Interviewer: The target is S-adenosylmethionine decarboxylase proenzyme: MHLIIDGYGGDVNKMWDQELVRNFLIDYPATLGMTRITDPKVLEYKGPKEDDAGVSGFVIIAESHISIHTFPLRNYVNIDIFSCKSFDNYLAIDDVKQLFSLSEVKTWLLDRGLEWTDSRQGLAATEHQRTFLEAEEPSLRSI

The starting binder is: GDAFYDEELNALFFYLELDNFVFAYVFFIDYGYSLFGKFPFESYEEAMEYFEEEVRKAYDELNS

Predicted starting complex, target first:
């Protein structure tokens, strides 16, 4: 199960808050019935495109992961929850909305990527499908 | 583990070690696209070379 959340209209101060992101990644996996197996990695970044400045966090759960990327200058967050186990995606959406005080979310629930992980190279791609979803790809709109 | 920003790709890299595995992750900021890999630790250098090759292929495809 792969849940993608694009969130908008949130609290910018929370989006800059590295400890808020870190503490969520530490504690939240258990709420979904998952086991966190690493400490999360969280960093603040600024690239040549200052509108892309923000906070990113990543944590490993039992052979899967959770990622958070914030873009406070765009009032936007991107969250991926990727798990071999089924989880309560509606609960996760509501909890993420509360975490960043988001006014709007766009979400996708995907069944692919995990079945096509190349076991020889061990890669699991989160797919470039997000670009198509943002362009409102017609086949995806029928979901 | 290690975490850093790559200015050329406008991408964030995360590397995490646990047990006999290295977990590798990249996020391309311009595209909202990521790659994730899990590699045996005893083949760390080969795994990193492979992951970097996959990252470059993904970047080229995204820019095409």
């Amino acid at each position: 199960m792969h849940l993608i959340i694009d969130g908008y209209g949130g609290d910018v101060n929370k989006m800059w808050d590295q400890e808020l992101v870190r503490n969520f990644l530490i504690d939240y996996p258990a709420t979904l019935g998952m086991t966190r197996i690493t400490d999360p990695k969280v960093l603040e970044y600024k690239g040549p495109k200052e509108d892309d400045a923000g906070v990113s966090g990543f944590v490993i759960i039992a052979e899967s992961h959770i990622s958070i990327h914030t873009f406070p200058l765009r009032n936007y967050v991107n969250i991926d929850i990727f798990s071999c186990k089924s989880f309560d995606n509606y609960l996760a959406i509501d909890d993420v909305k509360q975490l960043f005080s988001l006014s709007e979310v766009k979400t996708w629930l995907l069944d692919r990527g995990l079945e096509w992980t190349d076991s020889r190279q061990g890669l699991a791609a989160t797919e470039h499908q997000r670009t198509f979803l943002e362009a409102e790809e017609p086949s995806l709109r029928s979901i | 583990g290690d975490a850093f920003y790559d200015e050329e790709l406008n991408a964030l890299f995360f590397y995490l070690e646990l047990d006999n595995f290295v977990f590798a992750y990249v996020f391309f900021i311009d595209y909202g696209y990521s790659l994730f890999g899990k590699f045996p630790f005893e083949s760390y250098e080969e795994a990193m070379e492979y992951f970097e090759e996959e990252v470059r292929k993904a970047y080229d495809e995204l820019n095409s």

Designer: All structures and binding effects here are computed predictions, not experimental measurements.

Interviewer: What does F23R/G32A do? Binder F23 rests against target I60, and G32's backbone hydrogen-bonds to target R130.

Designer: The modelled interaction gets weaker, so the starting design remains our reference. The binder shifts: R23 bonds to the target backbone at A62 and S64, and A32 trades target R130 for Y76. Binder F36 leaves target F58 and I60, and that lost hydrophobic packing may outweigh the new bonds.

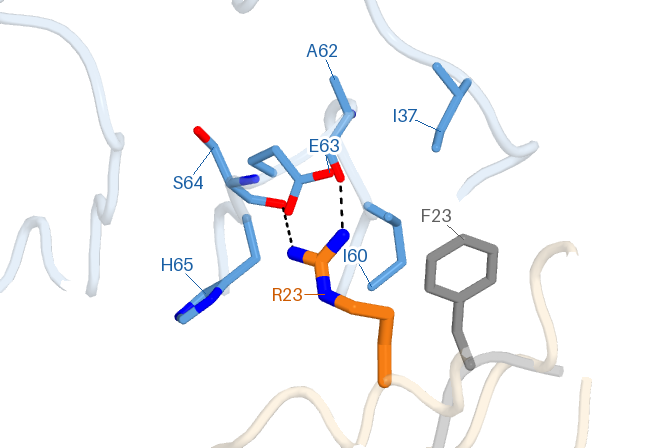
F23R near target I60, A62 and S64, with the old side chain gray, the new orange and target residues blue. In every panel, a dashed line is a polar contact in that particular model; the text goes by what most predictions agree on, which may be fewer bonds.

Interviewer: And L16F/S43D? Binder L16, on strand 2, touches target K41, F58 and I60; loop residue S43 has no lasting contact.

Designer: Predicted affinity is higher, and this variant becomes the reference. F16 keeps those partners and adds target T38, while D43 stays uninvolved. The larger ring probably fills this largely hydrophobic patch better, though the edits aren't separated.

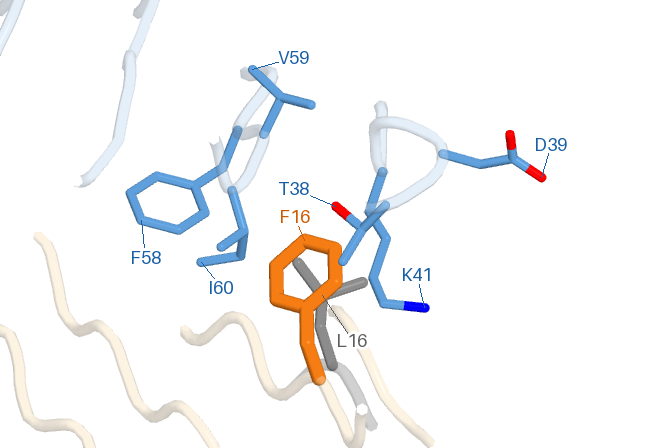
L16F among target T38, K41, F58 and I60.

Interviewer: What about F14Q/Y50M? F14 spans target K41, L43 and S56 through F58, while helix residue Y50 meets target L123.

Designer: The modelled interaction gets much weaker. In a shifted pose, Q14 retains target F58 and bonds to K41's backbone, while M50 only grazes target S119. One hydrogen bond seems poor compensation for two rings' packing.

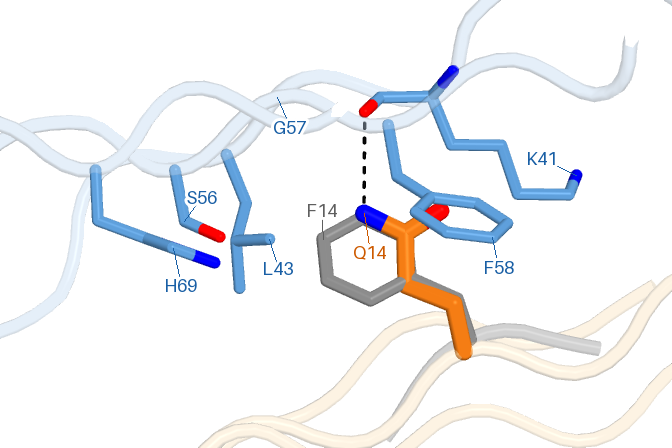
F14Q beside target K41, L43 and F58.

Interviewer: How does D2E/F16L fare? D2 forms a salt bridge with target K41, which binder F16 also touches.

Designer: Predicted affinity is far lower. E2 keeps the charge but loses the bridge, and L16 no longer reaches target K41. Loosening both holds on that lysine may explain it.

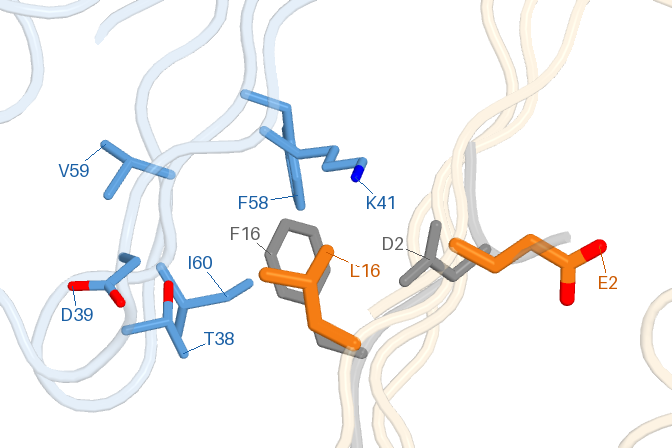
F16L and D2E near target T38, K41 and F58.

Interviewer: And L12F/Y33H? L12 sits against target L43 and Y45; Y33, on strand 4, against target E127 and H128.

Designer: This gives a much weaker modelled interaction. F12 exchanges target L43 for S56 and H69, H33 moves to target R130, and the binder repositions. The new phenyl ring may crowd binder Y25, which loses its packing against target H69.

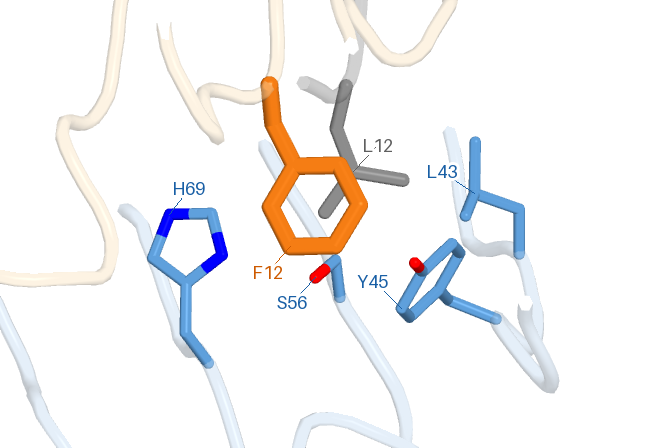
L12F among target L43, Y45, S56 and H69.

Interviewer: What happens with F23M/S34K? F23 contacts target I60, and S34 skims target T126 and E127.

Designer: Predicted affinity is essentially unchanged, so neither edit is kept. M23 preserves the hydrophobic contact. K34 hydrogen-bonds to target N78 and pairs with D80, but repulsion from nearby target R130 may cancel the benefit.

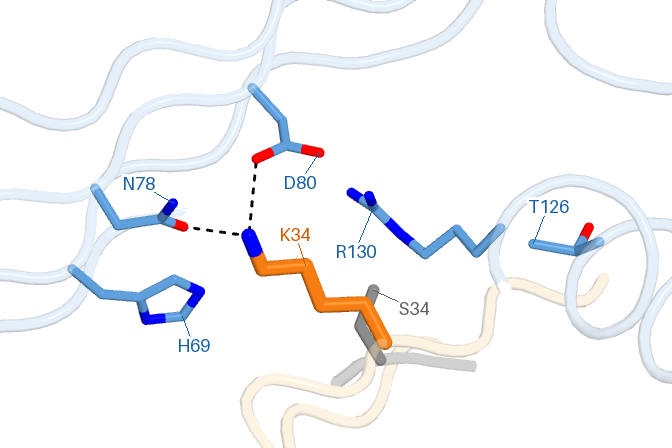
S34K near target N78, D80 and R130.

Interviewer: And G37L/E61R? G37, on strand 4, has no stable partner, while helix residue E61 lies near the similarly charged target E127.

Designer: The modelled interaction gets stronger, making this the new reference. L37 rests on target A125, and R61 turns repulsion into a salt bridge with E127. Binder G32 and S34 also gain backbone pairing with target R130 and H128. Either edit could be helping to seat strand 4.

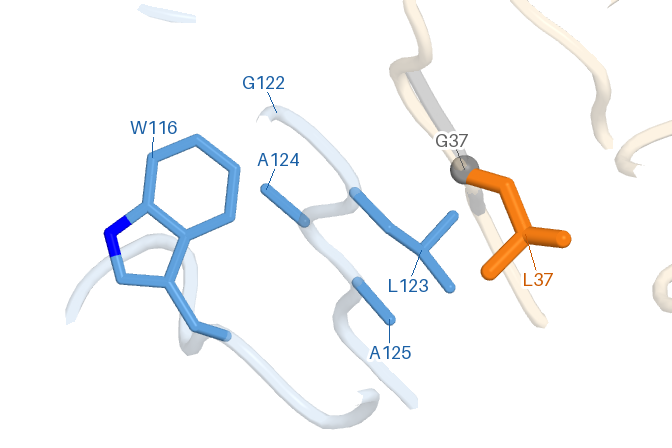
G37L beside target L123, A124 and A125.

Interviewer: What about G1T/F16S? G1 brushes target K41; F16 covers target T38, K41, F58 and I60.

Designer: Predicted affinity ends up much lower. The pose changes, and although T1 settles against target K41, S16 scarcely reaches even I60. A small polar side chain probably leaves this patch underfilled.

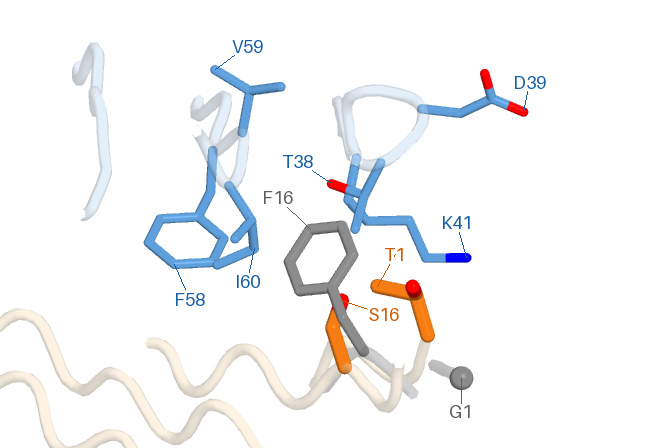
F16S and G1T near target K41, F58 and I60.

Interviewer: And F14Q/G32Y? F14 has its broad contact around target L43 and F58, and G32 pairs with target R130's backbone.

Designer: The modelled interaction is far weaker. Y32 reaches target F71, Y76 and R74 but gives up the backbone bond, while Q14 keeps only target K41 and F58. The added contacts apparently cannot replace central packing and strand pairing.

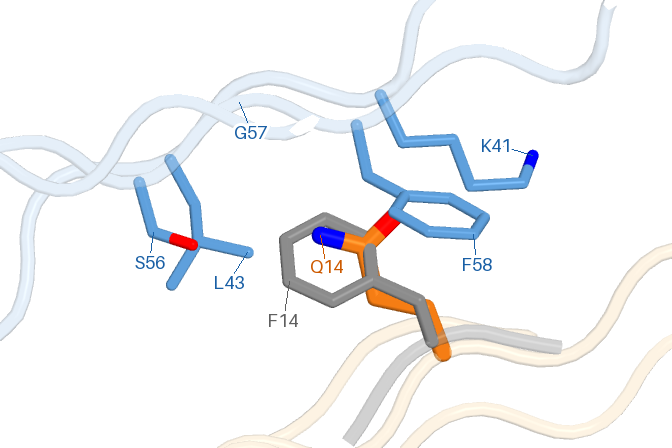
F14Q among target K41, L43, S56 and F58.

Interviewer: How about Y31G/F36Y? Loop residue Y31 grazes target Q129 and R130. F36 nestles among target F58, I60, H65 and L114, and pairs with T126's backbone.

Designer: Predicted affinity is lower. Y36 keeps only target F58 and H65, G31 hardly touches anything, and strand 4 loses backbone bonds. The hydroxyl may suit this hydrophobic site poorly, or glycine may loosen the preceding loop.

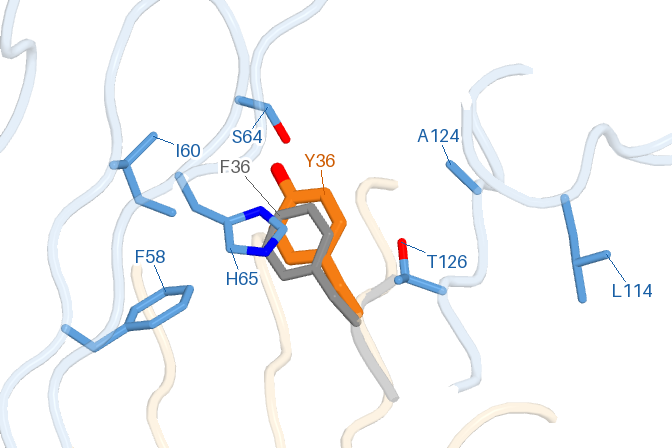
F36Y among target F58, I60, H65 and L114.

Interviewer: And F16L/F39Y? F16 lies across the target patch from T38 to I60, and F39 touches target L123.

Designer: Here the modelled interaction gets much weaker. L16 loses target T38, and Y39 has no persistent contact. That fits a preference for phenylalanine at binder position 16, although both losses could matter.

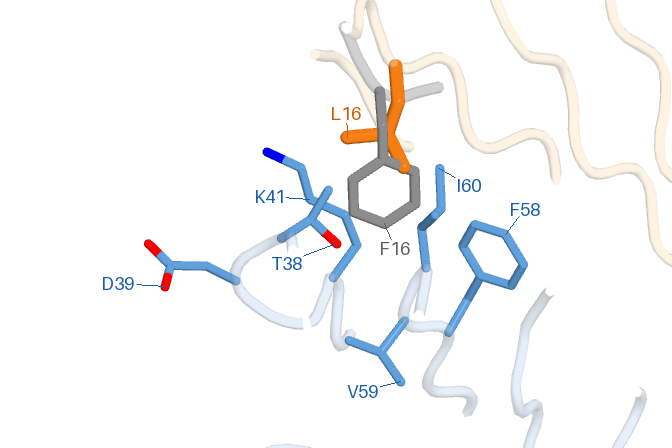
F16L near target T38, K41, F58 and I60.

Interviewer: What does F27W/F36W do? F27, on strand 3, meets target H69 and N78; F36 occupies the site by target F58 and I60.

Designer: It leaves predicted affinity far lower. W27 adds target F71, but W36 loses target F58, I60 and L114 as the binder moves. Tryptophan may be too bulky at one or both positions.

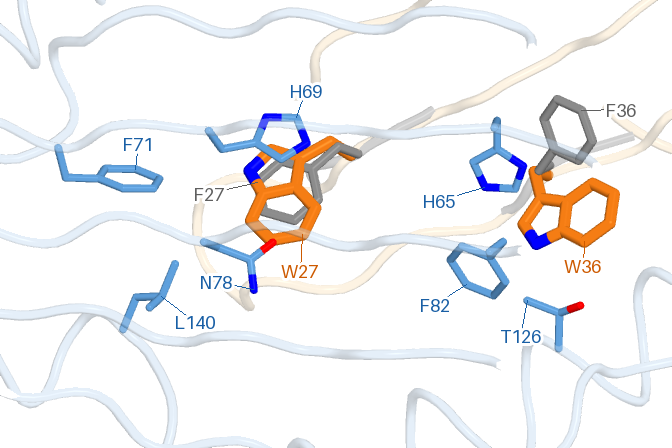
F36W and F27W near target H65, H69, F71 and T126.

Interviewer: And Y15N/L18F? On strand 2, Y15 just brushes target K41, and L18 contacts target I37.

Designer: The modelled interaction becomes much weaker. Both new residues keep the same partners, so local contacts don't explain it. The pose does shift, with binder Y5 losing target Y45 and K46.

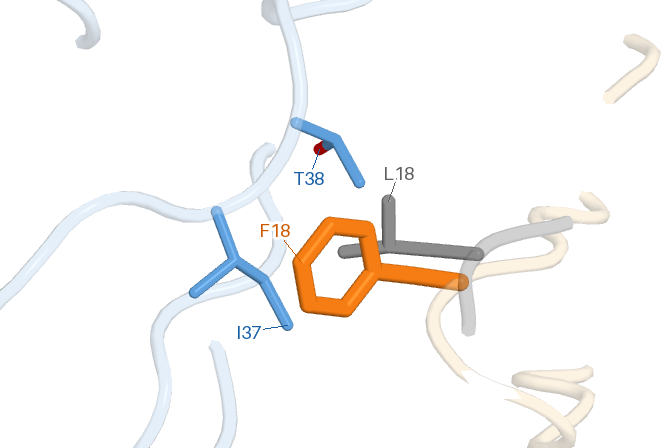
L18F beside target I37 and T38.

Interviewer: What about A3L/Y33F? A3 touches target K41, while Y33 hydrogen-bonds to target E127 and lies against it and Q129.

Designer: Predicted affinity is much lower. L3 switches to target L43, F33 disengages, and the binder shifts. Tyrosine's hydroxyl may anchor position 33, though added bulk at position 3 could also contribute.

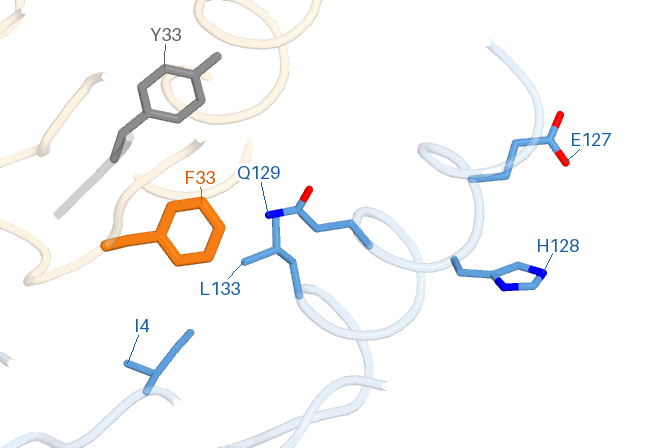
Y33F near target E127, H128 and Q129.

Interviewer: And L12M/F14Y? These strand 2 neighbours both touch target L43 and S56.

Designer: The result is a far weaker modelled interaction. M12 keeps leucine's partners, and Y14 adds hydrogen bonds to target S56 and G57. Accommodating the hydroxyl may displace the binder, which shifts and loses packing on target K46 and backbone pairing with R130.

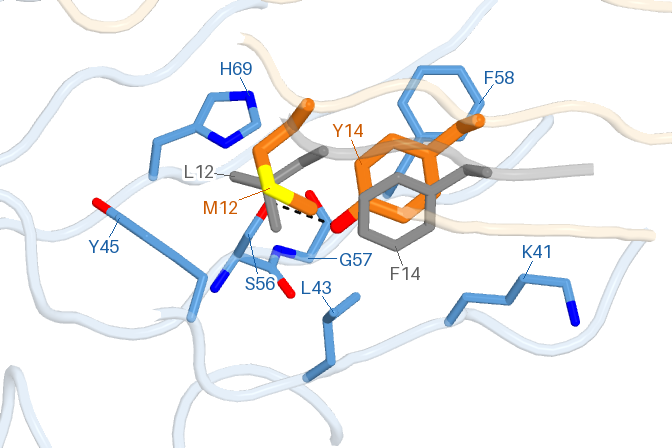
F14Y and L12M among target L43, Y45, S56 and G57.

Interviewer: How does Y5L/F23V fare? Y5, on strand 1, lies along target Y45, K46 and G47; F23 meets target I60.

Designer: Predicted affinity comes out lower. V23 still reaches target I60, but L5 only skims K46 and G47. Leucine probably cannot cover that stretch as a flat ring does.

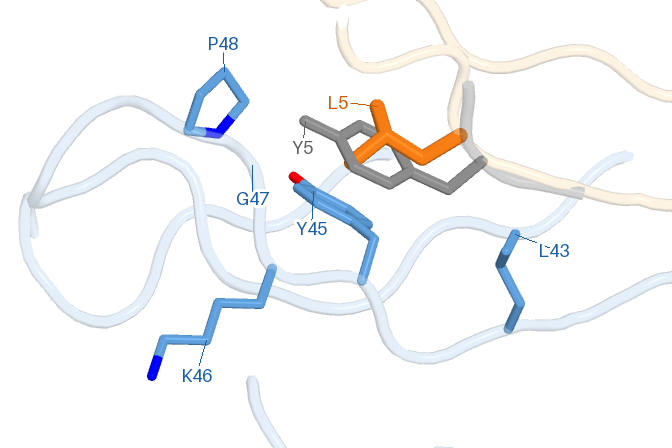
Y5L beside target Y45, K46 and G47.

Interviewer: Which design is best overall?

Designer: The one carrying L16F/G37L/S43D/E61R, with a confidently modelled interface and far higher predicted affinity than the start: GDAFYDEELNALFFYFELDNFVFAYVFFIDYGYSLFLKFPFEDYEEAMEYFEEEVRKAYDRLNS

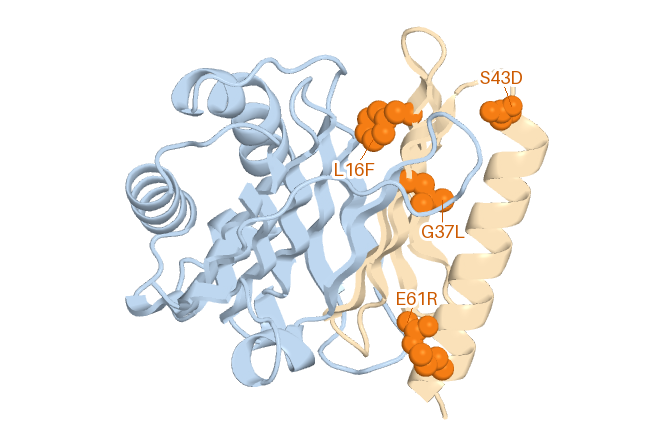
The final complex, with the target pale blue, the binder pale orange and side chains that differ from the start as orange spheres.

Interviewer: What does this target want from a binder?

Designer: The predictions favor a hydrophobic sheet face, with binder F14, F16 and F36 around target F58, and binder L12 and Y5 toward target Y45. Binder Y25 and F27 cover target H69. They also favor strand 4 pairing with the target backbone from A124 to R130, supported by binder G32, a hydrophobic L37, and Y33 and a positive R61 facing target E127.

Because the edits come in pairs, individual preferences are inferences. Still, the predictions argue against polar replacements at binder 14, smaller residues at 16, and extra bulk or a hydroxyl at 36, while methionine appears tolerated at 23. They disfavor new hydrogen bonds that come at the expense of existing packing or backbone pairing.